# Nanobody variants against a fungal homeobox domain-containing protein

Target, a homeobox domain-containing protein from fungi: MDACTFYPYAPNEVKHRRRTTSAQLKILEGVFKTDTKPNAALRNKLAVELDMTSRGVQVWFQNR

Starting nanobody, numbered sequentially rather than by an antibody scheme: QGQLVESGGGLVQPGGSLRLSCADAGDVPSFSTTAWYRQAPGKERELVARILLGFFTDYADFVKGRFTISRDNAKSTLYLQMNSLKPEDTAMYYCARRDYLDDGTPTDYWGQGTRVTVSA

Structure prediction before any mutation:
Amino acid sequence: MDACTFYPYAPNEVKHRRRTTSAQLKILEGVFKTDTKPNAALRNKLAVELDMTSRGVQVWFQNR
Amino acid sequence: QGQLVESGGGLVQPGGSLRLSCADAGDVPSFSTTAWYRQAPGKERELVARILLGFFTDYADFVKGRFTISRDNAKSTLYLQMNSLKPEDTAMYYCARRDYLDDGTPTDYWGQGTRVTVSA
């Protein structure tokens, strides 16, 4: 039997299927009213506050 | 650091009002989060209200429209207007500020608190 090579996922790939909670959505929608294209620094701060990845925040704004 | 100073606490009857102030003498970065927390005896500290990242206002469910957070940027002062006060609102009230590095890393600052007592 050959050794199994584990490659978990590509860098920056979101592994979770967790849905945005209503509390997270309220904040994201509130920010969107003020800034429709937050820059990287603001996305990082939002990620901390929402317990999301910065990529997850970026995708949310891209899709809104 | 440690430059947050709360005032405006006191003893008030049920149904009364108080306005808390928090003077913040430090240089406050853009997109800081400012907040009021409270801690009643024997309970954990809990969020009351915040201005998230400088522009999103958020309230705990127990506030139910009775309190209003606001900020006067020219005076670097955060306020909490508390109306229709109840005995359950009795607590130490703390002002807090969260600053962030560009990568999101947070740093938290707390005031020493101001006491609010609501009793007949």

All structures and binding effects here were computed, not measured, and may be mistaken.

## 1. Phe55→Ile

Binder Phe55, in CDR2, lay against Val31 and Thr34 on a target helix. Per the model, Phe55→Ile probably enhanced recognition of the target, and this design became the template. Ile55 kept both contacts, so the partners alone did not explain the gain. A compact, branched hydrocarbon may have fitted this patch better than a broad aromatic ring.

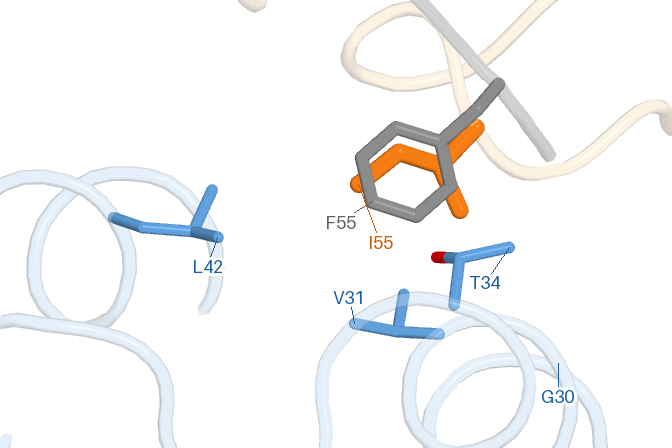
Phe55→Ile, with the old side chain in gray, the new one in orange, and target Gly30, Val31, Thr34 and Leu42 in blue. Here and below, any dashes link polar atoms that lie close in one sampled model; only those that persist from model to model count as bonds in the text.

## 2. Gly104→Tyr

Binder Gly104, in CDR3, only grazed target Asn44, Lys45 and Val48. In the Gly104→Tyr variant, the binder's predicted hold on the target was weaker, and the edit was dropped.

The pose shifted, leaving Tyr104 brushing only Val48. Binder Phe31, Ile55 and Asp103 picked up target Lys45, Leu42 and Ala41, respectively, but binder Asp102 lost its packing against target Ala41 and its backbone hydrogen bond to Asn44. Replacing a flexible glycine with a bulky residue may have unseated the loop.

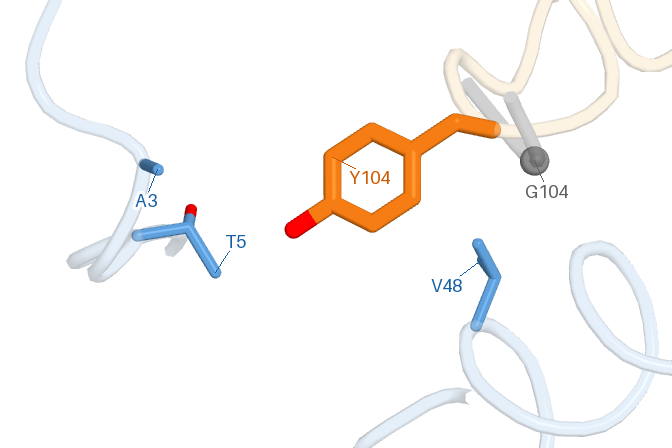
Gly104→Tyr near target Ala3, Thr5 and Val48, with the old binder laid onto the new pose.

## 3. Leu53→Gln

Binder Leu53, in CDR2, rested against target Lys45 and Leu46. Checked in silico, Leu53→Gln looked like a major downgrade, and the template stood. The variant could not be placed on the target with confidence. Glutamine probably put a polar amide where the target's leucine and the hydrocarbon stem of its lysine offered little to compensate for lost hydration.

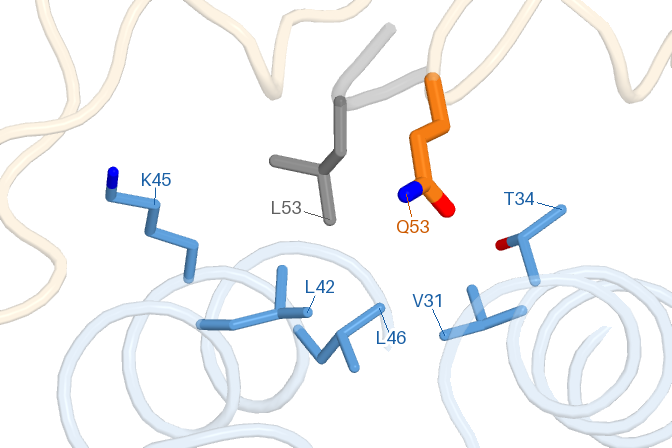
Leu53→Gln among target Val31, Thr34, Leu42, Lys45 and Leu46.

## 4. Phe56→Asn

Binder Phe56, in CDR2, covered target Lys26, Ile27 and Gly30. Per the model, Phe56→Asn probably impaired recognition severely, so the edit was not kept. No reliable pose emerged. Glycine's lack of a side chain leaves a shallow hollow on a helix, and a small, polar asparagine was likely a poor cover for that hollow and the nonpolar Ile27 beside it.

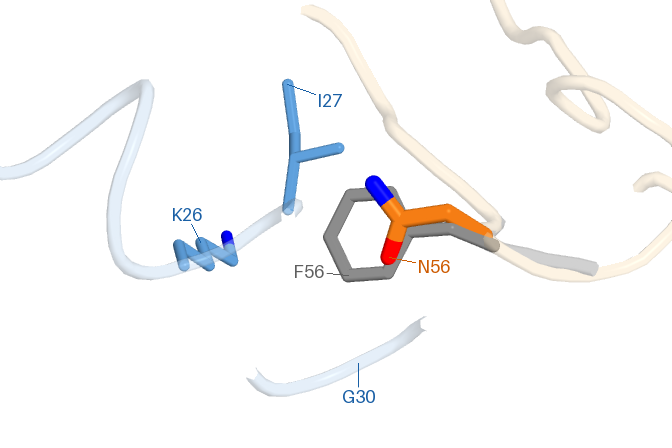
Phe56→Asn, overlaid on the template's pose, beside target Lys26, Ile27 and Gly30.

## 5. Ile55→Glu

The template's Ile55 sat against target Val31 and Thr34. In the Ile55→Glu variant, the modelled hold on the target was far weaker, and isoleucine stayed. The binder's placement became uncertain. Phenylalanine and isoleucine had both offered nonpolar surface here, whereas glutamate would probably have had to shed water from its charged group with no countercharge to meet.

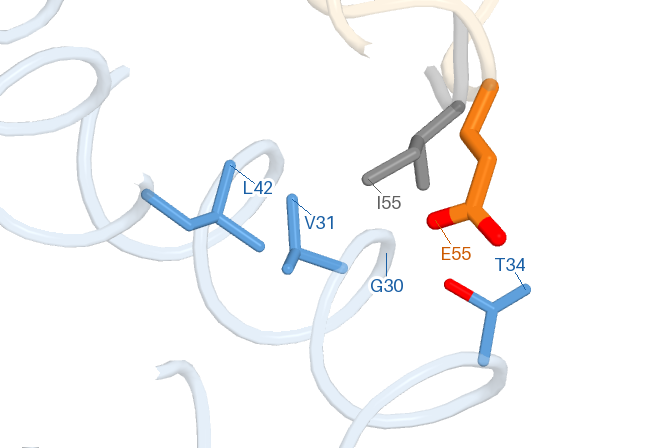
Ile55→Glu, overlaid on the template's pose, with target Gly30, Val31, Thr34 and Leu42.

## 6. Phe56→Gly/Asp103→Tyr

Binder Phe56 lay across target Lys26, Ile27 and Gly30, while Asp103 in CDR3 just reached target Asn44. Checked in silico, Phe56→Gly/Asp103→Tyr looked like a steep downgrade, and neither edit was retained. There was no dependable pose to inspect. Removing the nonpolar side chain at position 56 was a plausible cause, consistent with design 4, but the tyrosine's share could not be separated.

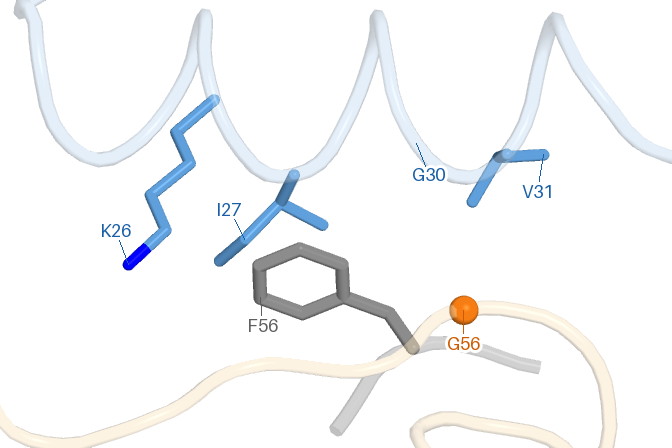
The Phe56→Gly edit with target Lys26, Ile27, Gly30 and Val31.

## 7. Leu53→Ile

Binder Leu53, in contact with target Lys45 and Leu46, was exchanged for its isomer. Per the model, Leu53→Ile probably impaired recognition by a wide margin, and leucine remained.

Ile53 kept both partners and also reached target Glu49, while binder Phe31 gained target Lys45. These contacts did not explain the loss. Isoleucine branches closer to the backbone, which may have strained the loop or loosened the fit despite its similar hydrophobicity.

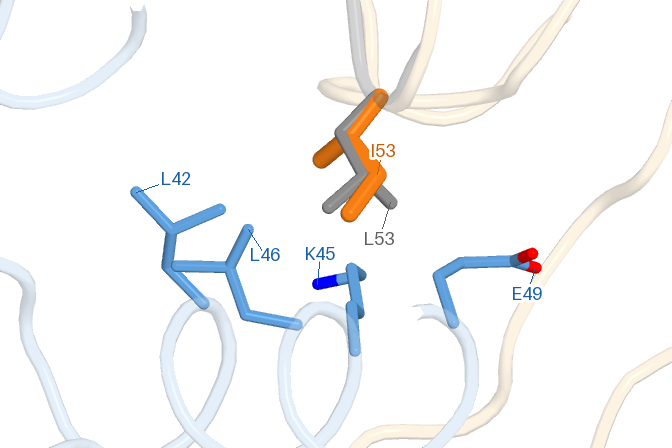
Leu53→Ile with target Leu42, Lys45, Leu46 and Glu49, the old binder laid onto the new pose.

## 8. Leu53→Tyr

Binder Leu53 was next replaced with an aromatic residue at its seat on target Lys45 and Leu46. In the Leu53→Tyr variant, the computed hold was much weaker, so the template was unchanged. The model settled on no convincing pose. Tyrosine was possibly too large. Taken with glutamine and isoleucine, it suggested that this site selected for leucine's shape as well as its nonpolar character.

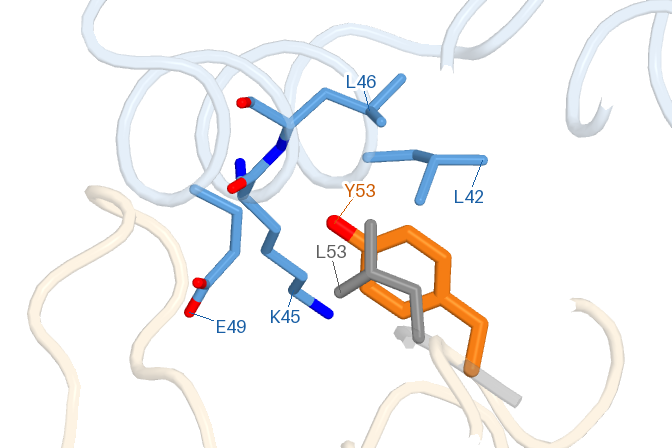
Leu53→Tyr, overlaid on the template's pose, with target Leu42, Lys45, Leu46 and Glu49.

## 9. Leu101→Tyr

Binder Leu101, in CDR3, made only glancing contact with target Lys45. Checked in silico, Leu101→Tyr looked like a large downgrade and was set aside. The complex could not be modelled confidently, which so slight a contact did not explain. Leu101 lay between binder Tyr100 and Asp102, both hydrogen-bonded to the target, and a ring there might have disturbed their positioning.

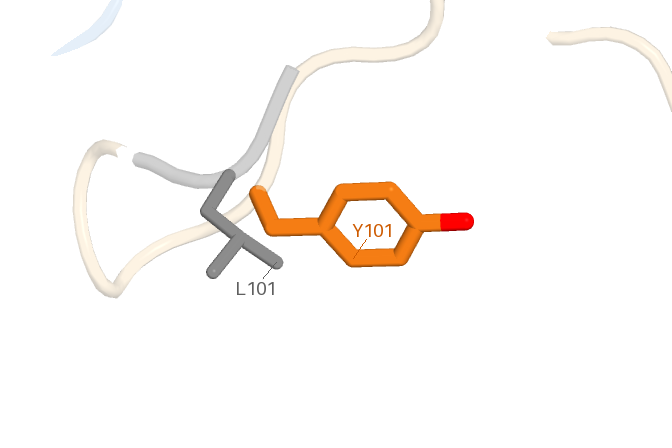
Leu101→Tyr, overlaid on the template's pose, with no target residue close enough to draw.

## 10. Leu101→Pro

The same binder leucine, at the fringe of target Lys45, was changed to proline. Per the model, Leu101→Pro probably impaired recognition, and the template kept leucine.

Pro101 had no consistent target contact. Binder Leu53 and Ile55 both gained target Leu42, but binder Asp102 lost target Ala41 and the backbone hydrogen bond to Asn44, as in design 2. Proline's restricted backbone may have turned its neighbour away from the helix.

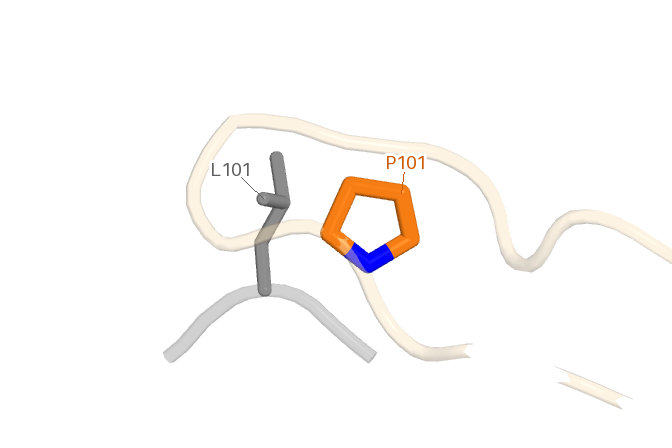
Leu101→Pro, with no target residue near enough to show.

## 11. Phe56→Ile

Binder Phe56 still spanned target Lys26, Ile27 and Gly30. In the Phe56→Ile variant, the binder's predicted hold on the target was stronger. This design became the template, carrying Ile55 and Ile56.

Ile56 retained Ile27 and Gly30 but no longer packed against Lys26. Given the asparagine result, the site appeared to need nonpolar surface without requiring a ring, and the smaller isoleucine perhaps sat more snugly on the helix.

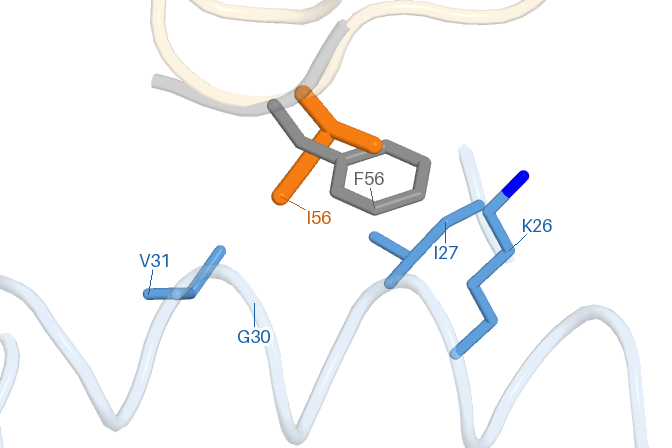
Phe56→Ile beside target Lys26, Ile27, Gly30 and Val31.

## 12. Leu101→Tyr

The edit from design 9 was repeated on the new template, where binder Leu101 still only skimmed target Lys45. Checked in silico, Leu101→Tyr again looked like a severe downgrade and was dropped. Once more, no trustworthy pose resulted. The change in CDR2 had not made tyrosine tolerable, consistent with a problem local to CDR3.

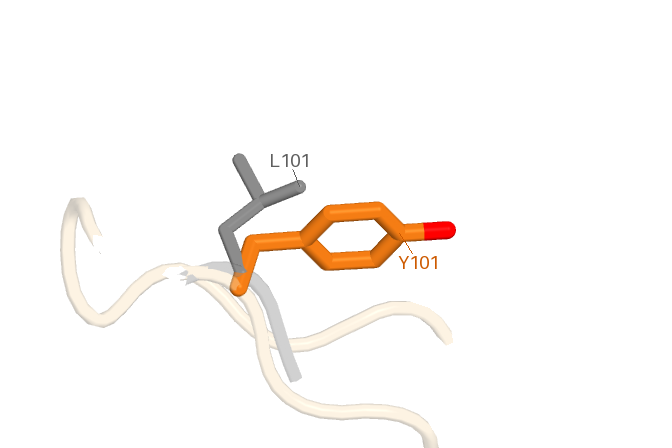
Leu101→Tyr, overlaid on the pose of the Ile56 template, with no target residue within drawing range.

## 13. Arg50→Ser/Ile56→Thr

In this template's CDR2, Arg50 lightly touched target Ile27 and Glu49, and Ile56 rested on target Ile27 and Gly30. Per the model, Arg50→Ser/Ile56→Thr probably impaired recognition greatly, and both edits were discarded.

The binding geometry was left unresolved. Serine removed a positive charge near Glu49, while threonine kept isoleucine's branching but brought a hydroxyl to a nonpolar patch. Either or both could have been responsible.

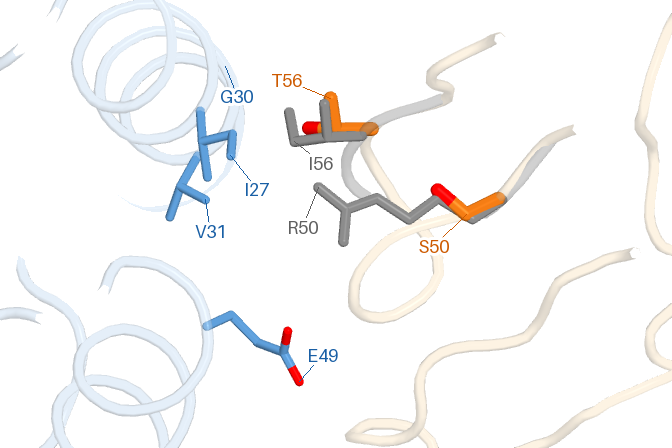
Arg50→Ser/Ile56→Thr, overlaid on the template's pose, with target Ile27, Gly30, Val31 and Glu49.

## 14. Phe31→Asp/Asp58→Glu

Binder Phe31, in CDR1, leaned on target Leu42, and Asp58, in CDR2, formed a salt bridge with target Lys26. In the Phe31→Asp/Asp58→Glu variant, the modelled hold was stronger, and both edits joined the template.

The pose shifted. Asp31 packed against target Lys45 and formed a salt bridge with it, while Glu58 gave up the Lys26 bridge and only brushed target Ile27. Binder Arg50 gained a salt bridge to target Glu49. Better charge pairing along the helix bearing Lys45 and Glu49 plausibly outweighed the losses, though neither edit was tested alone.

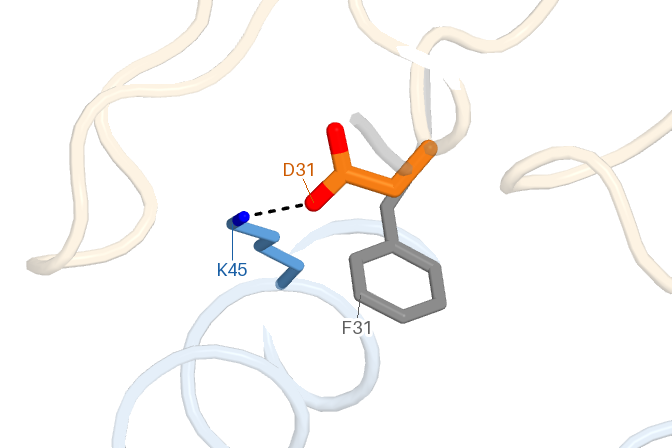
The Phe31→Asp edit beside target Lys45, with the old binder laid onto the new pose.

## 15. Asp103→Glu

Binder Asp103, in CDR3, had only marginal contact with target Asn44. Checked in silico, Asp103→Glu looked like a major downgrade, so aspartate stayed.

Glu103 found no steady partner, and binder Asp102 lost both its packing with target Ala41 and its backbone hydrogen bond to Asn44. Since the charge was unchanged, the extra methylene may have been enough to alter the loop's preferred shape.

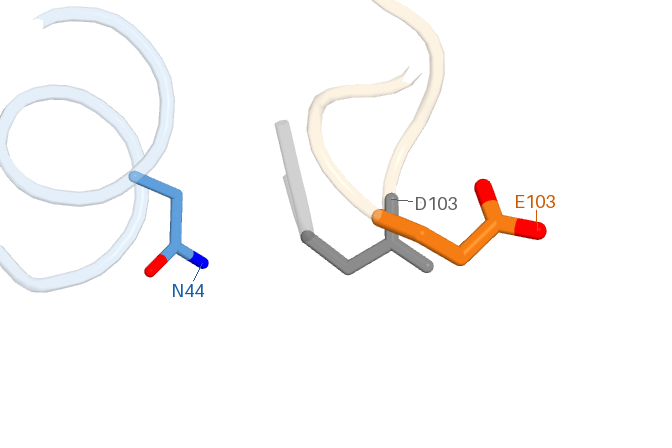
Asp103→Glu near target Asn44.

## 16. Thr33→Asn/Tyr100→Asn

Binder Thr33, in CDR1, grazed target Phe6. Tyr100, in CDR3, lay against target Lys45 and Glu49 and hydrogen-bonded to the latter. Per the model, Thr33→Asn/Tyr100→Asn probably impaired recognition sharply, and the template stood.

No pose was predicted with confidence. Asparagine at position 100 was likely too short to reproduce tyrosine's packing and hydrogen bond, although the edit at position 33 could also have contributed.

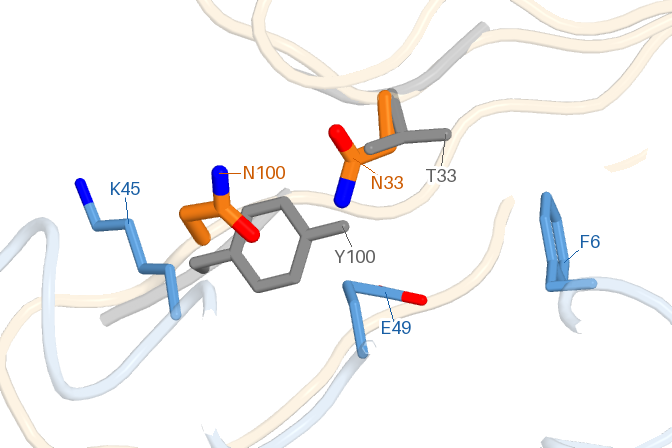
Thr33→Asn/Tyr100→Asn, overlaid on the template's pose, with target Phe6, Lys45 and Glu49.

## 17. Leu52→Gly/Leu101→Ile

Binder Leu52, in CDR2, nestled against target Ile27 and Glu49, while binder Leu101 scarcely reached target Lys45. In the Leu52→Gly/Leu101→Ile variant, the expected hold was far weaker, and neither edit was kept.

The binder had no well-defined placement. Glycine presumably left a gap in the packing and loosened CDR2. However, other replacements of Leu101 had fared poorly alone, so the loss could not be assigned to position 52.

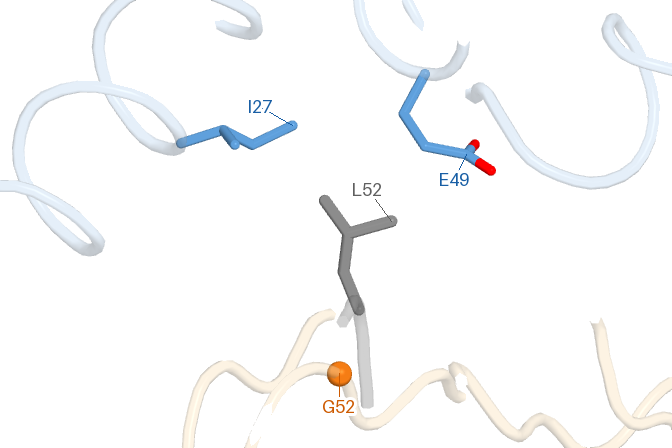
The Leu52→Gly edit, overlaid on the template's pose, with target Ile27 and Glu49.

## 18. Asp108→Leu

Binder Asp108, late in CDR3, made faint contact with target Asp2 and Phe6. Checked in silico, Asp108→Leu looked like a large downgrade and was not adopted. No reliable complex emerged, and the old contacts offered little explanation. The aspartate may have supported CDR3's shape through polar interactions within the binder that leucine could not make.

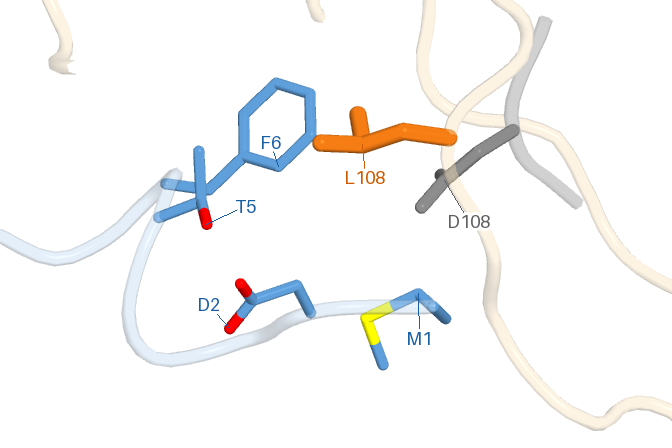
Asp108→Leu, overlaid on the template's pose, with target Met1, Asp2, Thr5 and Phe6.

## The best design and what the target favored

Design 14 was the best overall, carrying Phe31→Asp/Phe55→Ile/Phe56→Ile/Asp58→Glu. It was predicted to bind far better than the starting nanobody, and its interface was modelled with confidence.

Final sequence: QGQLVESGGGLVQPGGSLRLSCADAGDVPSDSTTAWYRQAPGKERELVARILLGIITEYADFVKGRFTISRDNAKSTLYLQMNSLKPEDTAMYYCARRDYLDDGTPTDYWGQGTRVTVSA

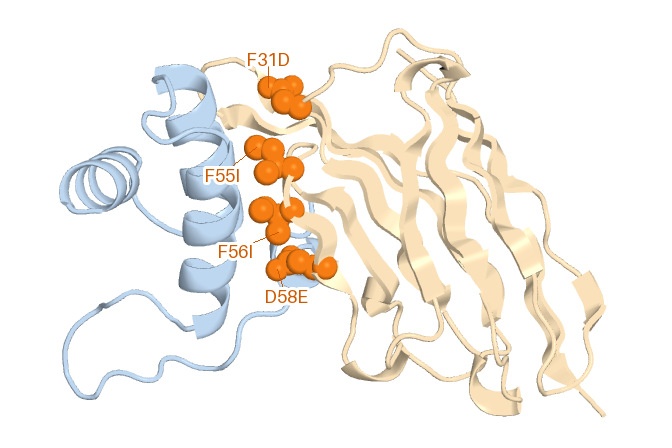
The final complex, with the target in pale blue, the binder in pale orange, and side chains that differ from the start as orange spheres.

The predictions favored a closely fitted nonpolar patch in CDR2. Binder Leu52 met target Ile27 and Glu49, Leu53 met Lys45 and Leu46, Ile55 met Val31, and Ile56 met Gly30 and Val31. Isoleucine was preferred over phenylalanine at positions 55 and 56, while leucine beat every alternative tried at 53. Framework Tyr37, never varied, added packing against target Thr5 and Phe6.

Around this patch, the favored design paired complementary charges: binder Asp31, introduced together with Glu58, faced target Lys45, and binder Arg50 and Arg98 faced target Glu49. In CDR3, Tyr100 supplied aromatic packing and a hydrogen bond to target Glu49, while Asp102 rested on target Ala41 with a backbone hydrogen bond to Asn44.

The predictions argued against polar side chains at binder positions 53, 55 and 56 and, less directly because the edits were paired, against shortening Arg50, Leu52 or Tyr100. They also favored preserving Leu101, Asp103, Gly104 and Asp108, which hardly met the target but may have shaped CDR3. Every design that lost Asp102's contacts was predicted to bind more weakly, even when it gained others.